# Designing a minibinder against a YabP/YqfC family sporulation protein

The target is a YabP/YqfC family sporulation protein from Alicyclobacillus.

Target sequence: MPGWKSRLKQSATEMLKLPPDALLDVSRVTCVDGKNVVVENARRLLKVESEEVTLDLGDHILALHGHDFEIILVTDREVHVKGQVARLEYMAHGRDVP

Starting binder sequence: SRARRDRLSARFEFRDGDREFEVEIERSRRTGEYRLRPETKRGPPAIPLPLLARIYRAGRRVLAALQ

A model of the two together, with the target as the first chain:
Amino acid sequence: MPGWKSRLKQSATEMLKLPPDALLDVSRVTCVDGKNVVVENARRLLKVESEEVTLDLGDHILALHGHDFEIILVTDREVHVKGQVARLEYMAHGRDVP
Amino acid sequence: SRARRDRLSARFEFRDGDREFEVEIERSRRTGEYRLRPETKRGPPAIPLPLLARIYRAGRRVLAALQ
């Protein structure tokens, strides 16, 4: 009796505590003060230049435009870009884009 | 050359079929912050993030051992 209650409670709690996008493999872009961008669940890095960083998100391509861009951290889930963000753009993933 | 003493770096080369790219990872001695600079030498410029994450972890390990 106690074991099944604990197991059910633990499972339900884990599902209810997670935000919906944590249960789906969606991308998320968080821009902090225009100086730090955290991109979650990107698939591929397409371009890294001082004035442009481009990431393949799957259904879309994310382009960051600005100055002094550097990639400062990469994990299985996150890419952190530091720099001065002037513009953030979502583009459709075309056939000519690798 | 004196600015390079304030930063530690490691360079990784990757070759897989028609793809060649290089990743340089630097660590600032002053801030401890890492910077990762990929460069495609041949083939598609796109780099899968799981591969880049593995390179980043290896670079952090190498640079930490140099301190």

All structures and binding effects here come from computation, and none from measurement.

## 1. What does A53H do in the binder's helix?

A53H is predicted to be damaging. Histidine keeps alanine's contacts with target V74 and T75 and also reaches D76. However, binder Y56 stops packing against target I72, and binder R57 loses its salt bridge to D76, so the larger ring may disturb its neighbors. The starting design remains the template, the best design so far and the basis for the next variant.

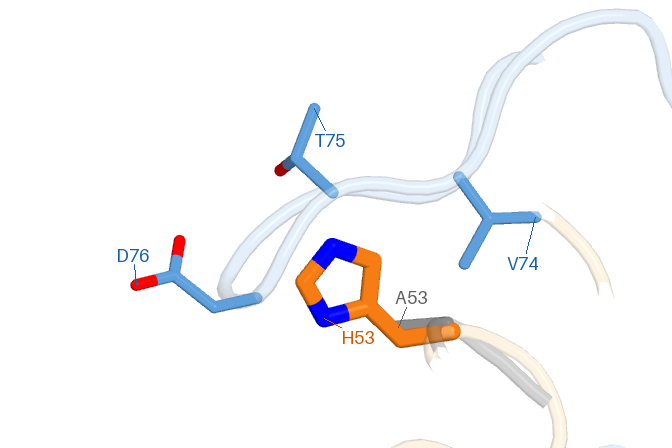
A53H beside target V74, T75 and D76, with the old side chain gray, the new one orange and target residues blue. Each close-up shows one of several predicted models, with close polar atoms joined by dashes; the text follows the consensus of the predictions, so the two can differ.

## 2. How does A46I+L49P fare in the binder's loop and helix?

The pair is computed to be highly unfavorable, and no reliable pose emerges. In the template, A46 touches target R44, while L49 nestles against A42, R43, R44 and V79 and shares a backbone hydrogen bond with R43. Proline lacks both leucine's reach and an amide hydrogen, making it a plausible culprit, though neither substitution is isolated.

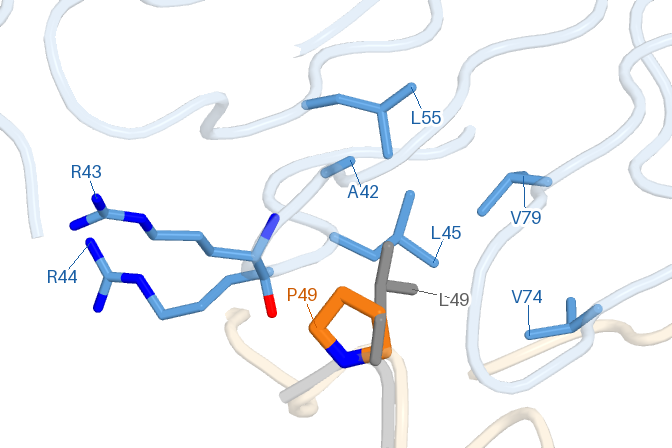
L49P laid onto the earlier pose, near target A42, R43, R44 and V79.

## 3. What follows from P48Y+Y56L, in the same loop and helix?

The modelled interface deteriorates sharply. Tyrosine at 48 meets target L18 and R44, and in a shifted pose binder L51 reaches target L16. Leucine at 56 still touches target L73 and V74, but loses tyrosine's packing against I72 and its hydrogen bond to that residue's backbone. The new contacts apparently cannot replace this anchor, although either substitution could be responsible.

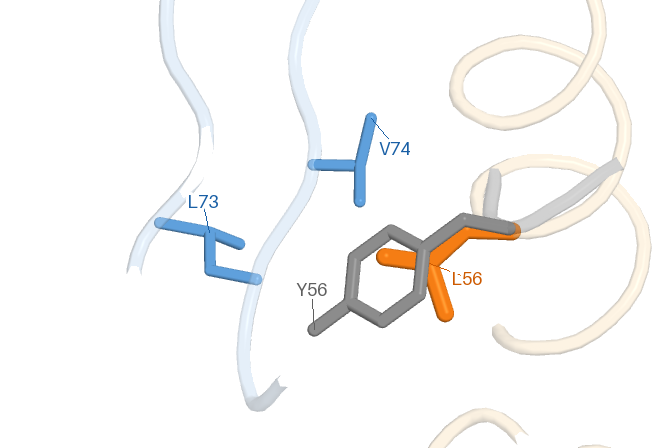
Y56L by target L73 and V74, with the old binder laid onto the new pose.

## 4. What is the effect of R7Y in a binder strand?

R7Y is predicted to be advantageous and becomes the template. Neither arginine nor tyrosine makes lasting contact with the target, so the contacts do not explain the gain. Tyrosine suits β-strands and might steady the binder's own fold.

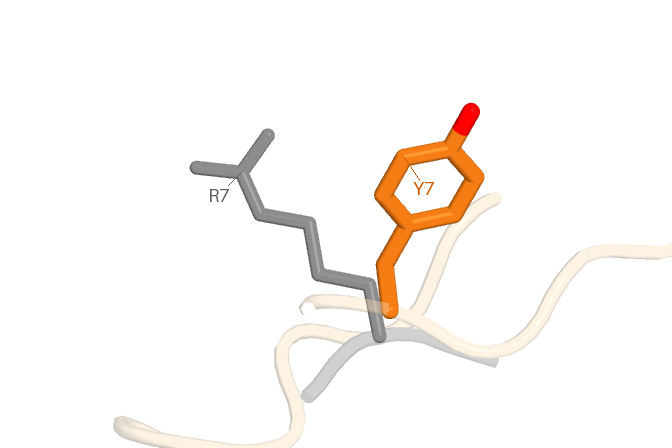
R7Y, with no target residue near enough to be drawn.

## 5. How does P38W+I47Y play out in the binder's strand and loop?

This variant is predicted to be severely damaging, leaving its placement on the target uncertain. Binder P38 had rested against target L45 and V48, and I47 had formed a backbone hydrogen bond with L45. Two large aromatic rings may crowd this stretch, but their separate effects are unknown.

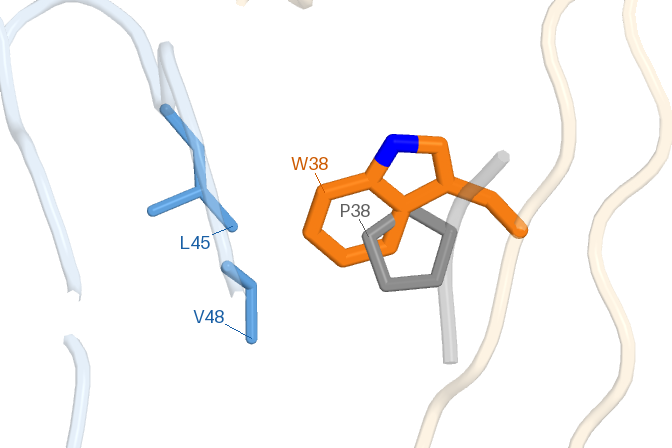
P38W near target L45 and V48.

## 6. What comes of E33Y+L49A in the binder's strand and helix?

The result is computed to be strongly unfavorable. Uncharged tyrosine gives up the salt bridge from binder E33 to target K82. Alanine at 49 keeps its backbone bond and contact with target R43, but falls short of A42, R44 and V79. Binder A53 and Y56 also lose packing against target V74 and I72, respectively. Either the lost charge pair or the lost hydrophobic bulk could matter.

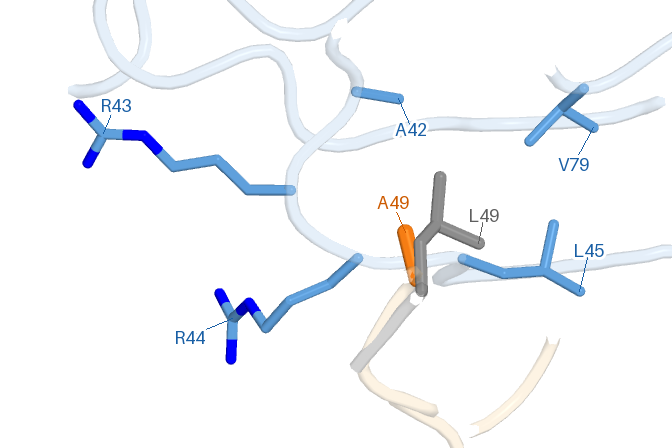
L49A among target A42, R43, R44, L45 and V79.

## 7. How does the binder's loop respond to A46K+P48D?

The modelled interface deteriorates greatly. Lysine at 46 trades alanine's contact with target R44 for one with L46 and a backbone hydrogen bond to L45. Aspartate at 48 lies against target R44, which proline only grazed. These contacts hardly account for the loss, though removing a rigid proline might loosen the approach to the helix.

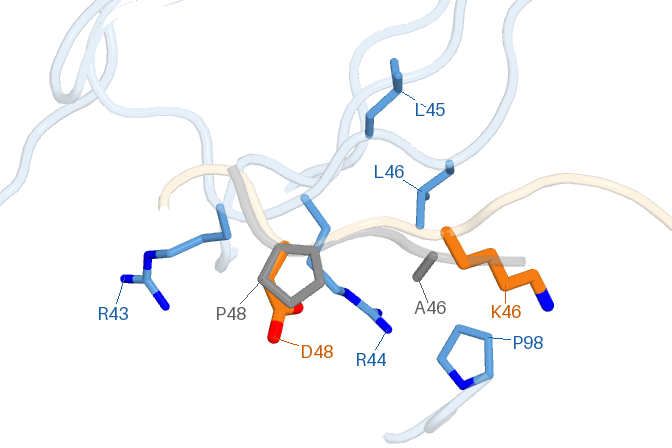
A46K+P48D alongside target R43, R44, L45 and L46.

## 8. What does K41I+R57S do in the binder's strand and helix?

The modelled interface improves, and the template now carries R7Y+K41I+R57S. Isoleucine at 41 makes a hydrophobic contact with target V48 where lysine had no steady partner, and binder P38 gains target E49, F69 and E70. Serine at 57 abandons the salt bridge to target D76. The bridge from binder E33 to target K82 also goes, as does packing of binder L52 and Y56 against target L45 and I72. The new packing may outweigh these losses, but neither substitution can be credited alone.

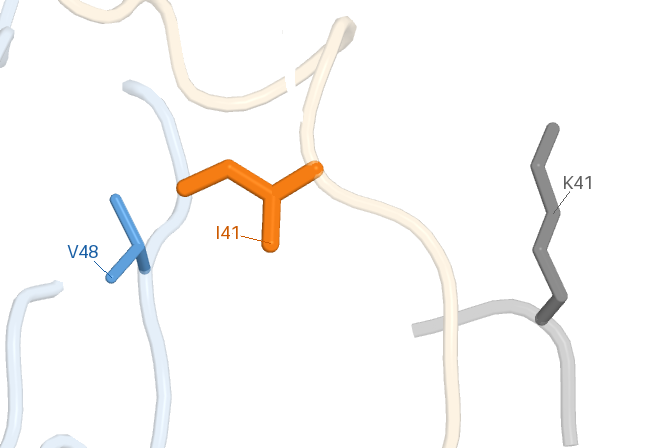
K41I beside target V48, with the old binder laid onto the new pose.

## 9. How does the binder's helix take A53V+Y56W?

Together they are computed to be unfavorable. Valine at 53 holds target V74 but loses T75. Tryptophan at 56 spreads across target I71 through V74, yet lacks tyrosine's hydrogen bond to the I72 backbone. Binder L36 and A46 also stop packing against target I71 and R44. As in variant 3, that hydrogen bond may count for more than extra surface, though both variants carry a second substitution.

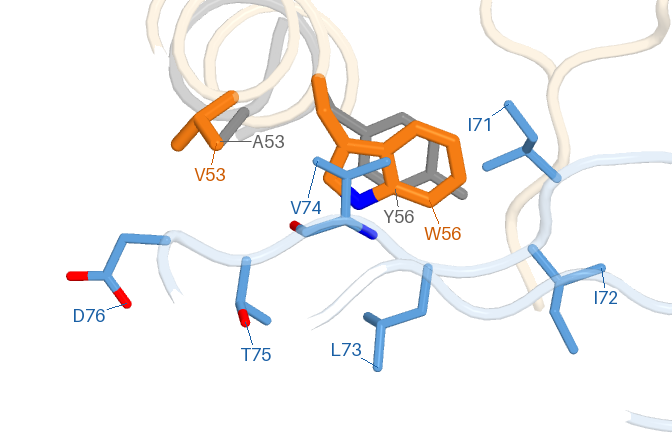
A53V+Y56W along target I71 through D76.

## 10. What happens with L36A+P38V in one binder strand?

This pair is predicted to be very damaging. Alanine at 36 retains its backbone bond and contact with target I71, while valine at 38 swaps target V48, E49, F69 and E70 for L45. Binder I41 leaves target V48, and binder A46 loses a backbone bond to L45. Binder E33 and Y56 recover their contacts with target K82 and I72, but thinner packing along the strand seems to dominate.

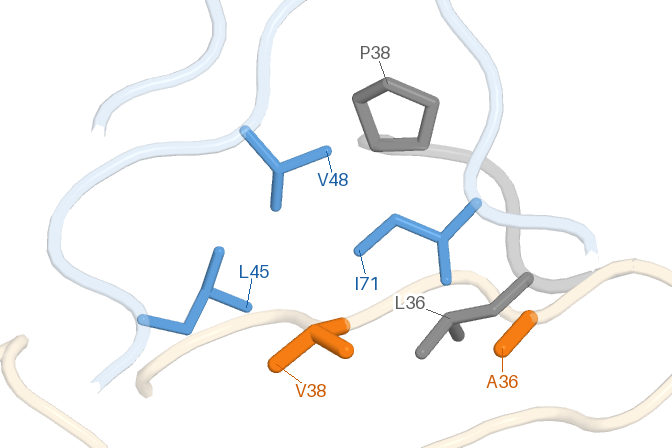
L36A+P38V near target L45, V48 and I71, with the old binder laid onto the new pose.

## 11. What does A53H do on the current template?

A53H is again computed to be unfavorable. As before, histidine adds target D76 to its contacts with V74 and T75. This time no contact is lost elsewhere, and binder R57 is already gone, so its broken salt bridge in variant 1 cannot be a general explanation. The contacts leave this outcome unexplained.

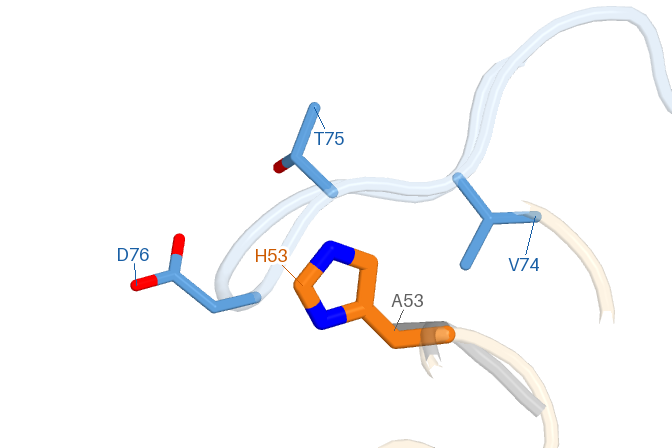
A53H next to target V74, T75 and D76.

## 12. How does L52R fare in the binder's helix?

L52R is predicted to be severely damaging, and the binder finds no dependable pose. Leucine had lain against target V74, on a hydrophobic surface that includes L45 and I71. Burying a long, charged side chain there is probably costly. As a lone substitution, it shows that the prediction is very sensitive to this position.

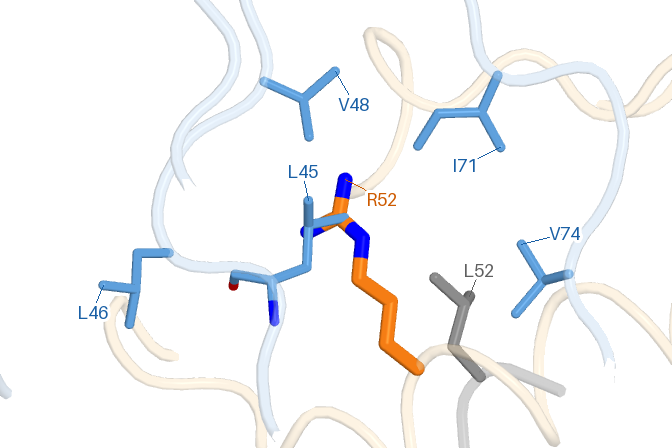
L52R laid onto the earlier pose, near target L45, I71 and V74.

## 13. What follows from L36Y in the binder's strand?

With L36Y, the modelled interface deteriorates steeply. Tyrosine preserves the backbone bond and packing with target I71 and adds V74, while binder Y56 regains target I72. Added contacts give no reason for the decline, but a rigid ring with a polar tip may fit this hydrophobic spot less well than leucine.

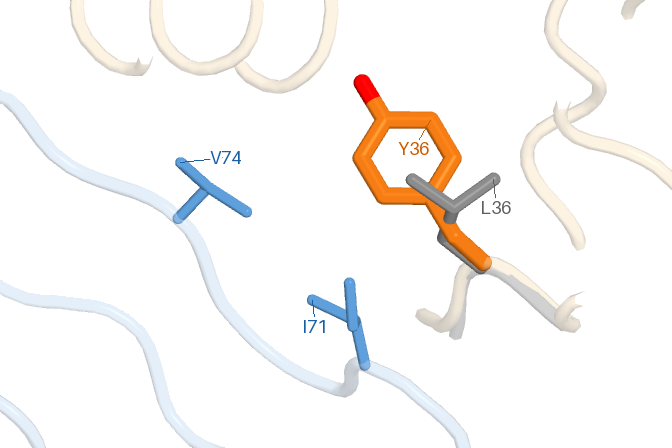
L36Y by target I71 and V74, with the old binder laid onto the new pose.

## 14. What is the effect of R35Q+R60Y in the binder's strand and helix?

The combination is computed to be highly unfavorable. Neutral glutamine loses arginine's salt bridge and packing with target E70, and binder P38 loses E70 too. Arginine at 60 had only brushed target L73, and tyrosine finds no stable partner. Binder E33 and Y56 regain target K82 and I72, evidently to little avail. The missing charge pair at E70 is the likelier cause.

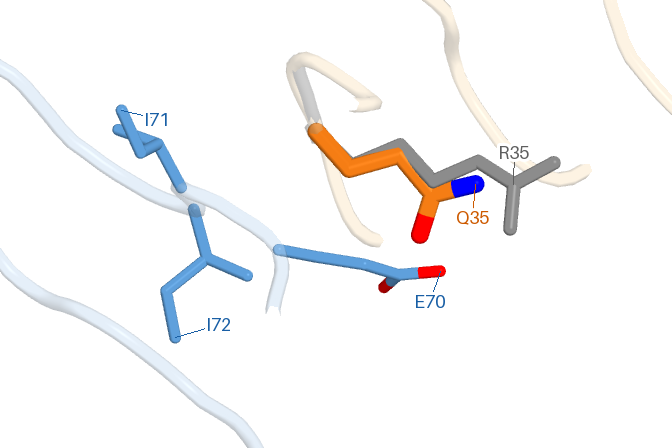
R35Q facing target E70, I71 and I72.

## 15. What comes of P50A+L52N early in the binder's helix?

The pair is predicted to be deeply damaging, with no trustworthy pose. Binder P50 had scarcely reached target R43, whereas L52 had pressed against V74. Asparagine, like arginine in variant 12, puts a polar group at a hydrophobic site. That is a plausible cause, although losing the proline may contribute.

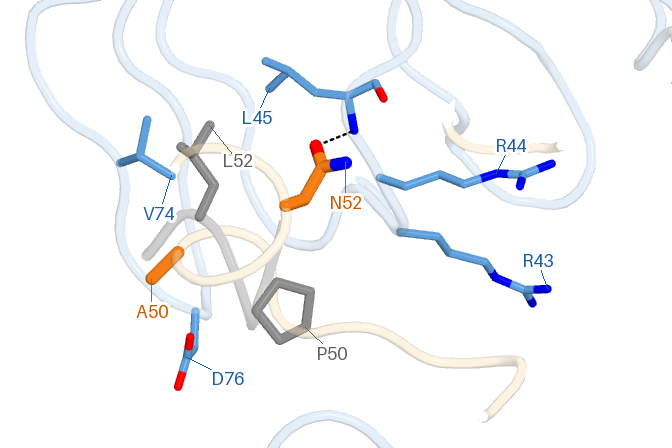
P50A+L52N near target R43, R44, L45 and V74.

## 16. How does R60Y fare alone in the binder's helix?

R60Y is computed to be unfavorable. A glancing contact with target L73 disappears and binder Y56 regains target I72, which explains little. The decline is smaller than in variant 14, supporting the inference that R35Q adds harm of its own by breaking the salt bridge to target E70.

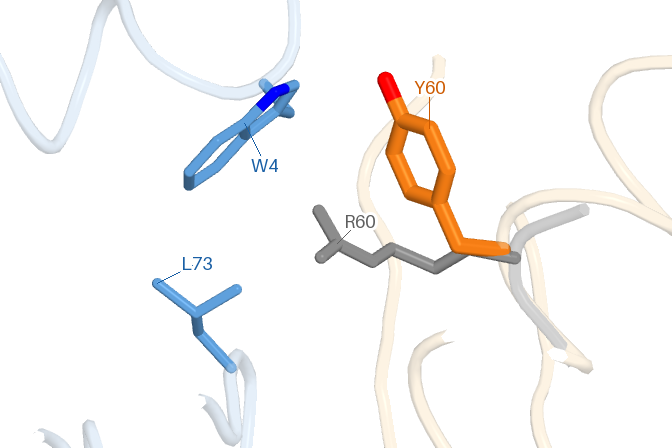
R60Y with target W4 and L73.

## 17. What does P38I+A53H do in the binder's strand and helix?

This pair is predicted to be advantageous, and both substitutions join the template. Isoleucine at 38 keeps none of proline's target contacts, while histidine at 53 touches target V74, T75 and D76. Binder E33 gains packing against target I72 and the salt bridge to K82, and binder L49 gains target R77 while losing A42. Binder I41 loses target V48, and binder A46 loses its backbone bond to L45.

Since A53H alone is unfavorable on the same template, P38I makes the difference, at least alongside histidine. Isoleucine may regularize the strand, but valine could do likewise, and variant 10 fares badly with valine alongside L36A. The mechanism remains uncertain.

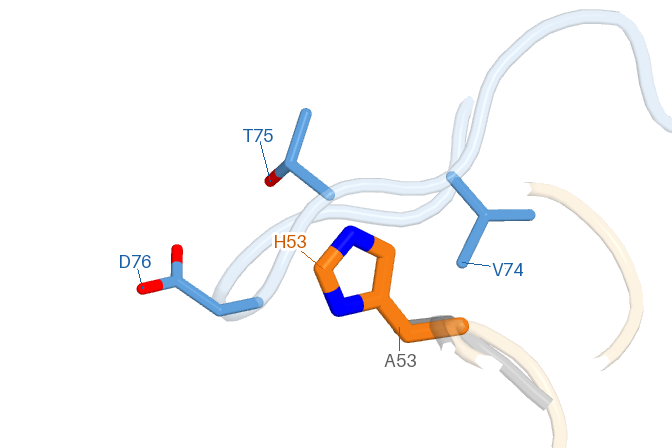
A53H against target V74, T75 and D76.

## 18. What happens with P48A+L49E where the binder's loop meets its helix?

The outcome is computed to be strongly unfavorable, and no convincing pose remains. Binder P48 had only skimmed target R43 and R44, while L49 had leaned on R77 and V79 and shared a backbone bond with R43. Despite the nearby arginines, the site seems to prefer leucine's hydrophobic bulk to a negative charge. Variants 2 and 6 agree, though each also changes a second residue.

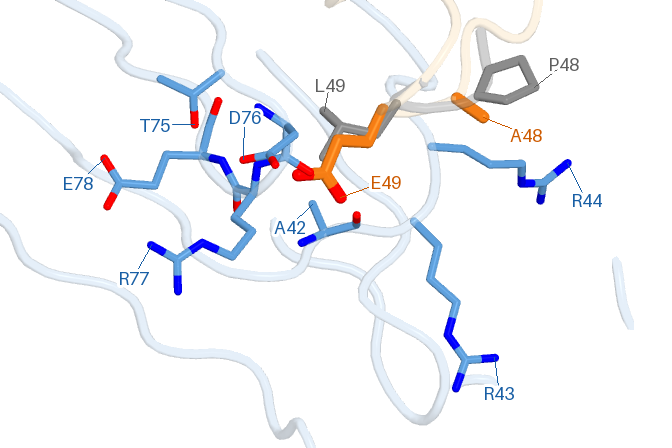
P48A+L49E laid onto the earlier pose, near target R43, R44 and R77.

## 19. How does Y34E+R37Y play out in the binder's strand?

The modelled interface deteriorates substantially. Tyrosine at 37 gains packing and a hydrogen bond with target E70, and glutamate at 34 stays as marginal to target I71 and I72 as tyrosine was. However, I72 loses both its packing with binder E33 and its backbone's hydrogen bond from binder Y56. Removing the ring at 34 may unsettle these neighbors, though R37Y cannot be excluded.

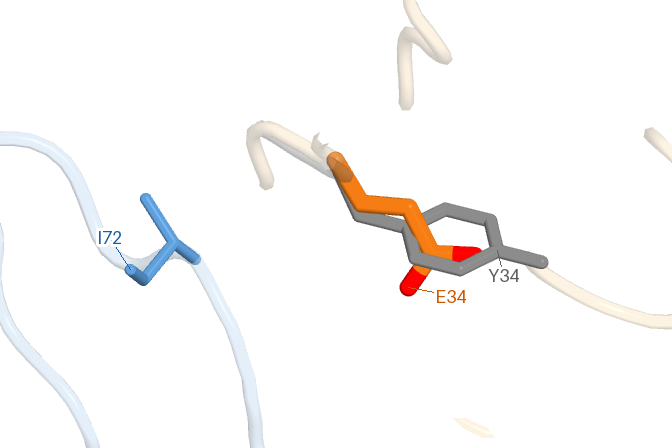
Y34E beside target I72.

## What the target wants from a binder

The best design overall is variant 17, carrying R7Y+P38I+K41I+A53H+R57S. Its predicted interface is confident and much better than the starting one.

Final binder sequence: SRARRDYLSARFEFRDGDREFEVEIERSRRTGEYRLRIETIRGPPAIPLPLLHRIYSAGRRVLAALQ

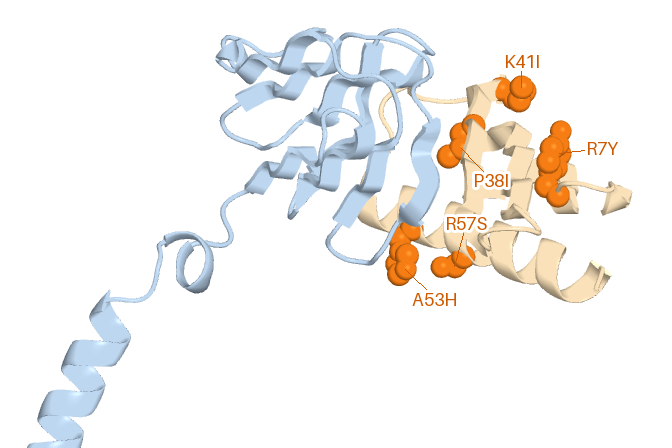
The final complex, with the target pale blue, the binder pale orange and side chains that differ from the start as orange spheres.

The predictions favor a binder that makes backbone hydrogen bonds to two target strands, from its L36 to target I71, and from its I47 and L49 to target L45 and R43. Between those strands they favor leucines at binder 36, 49 and 52, covering target I71, V79, L45 and V74. At binder 56 they favor tyrosine, which lies over target L73 and V74 and hydrogen-bonds to the I72 backbone.

Around this core, they favor a positive charge at binder 35 opposite target E70. The best design also pairs binder E33 with target K82, though variant 8 advances without that bridge and without one to D76. Tyrosine at binder 7 helps without touching the target, and histidine at 53 appears in an improved design only together with isoleucine at 38.

The predictions disfavor polar residues at binder 52, tyrosine at 36 or 60 and, on evidence from paired substitutions only, replacing binder P48, L49 or Y56. Extra contacts alone are a poor guide, since several variants gain them and still fare worse.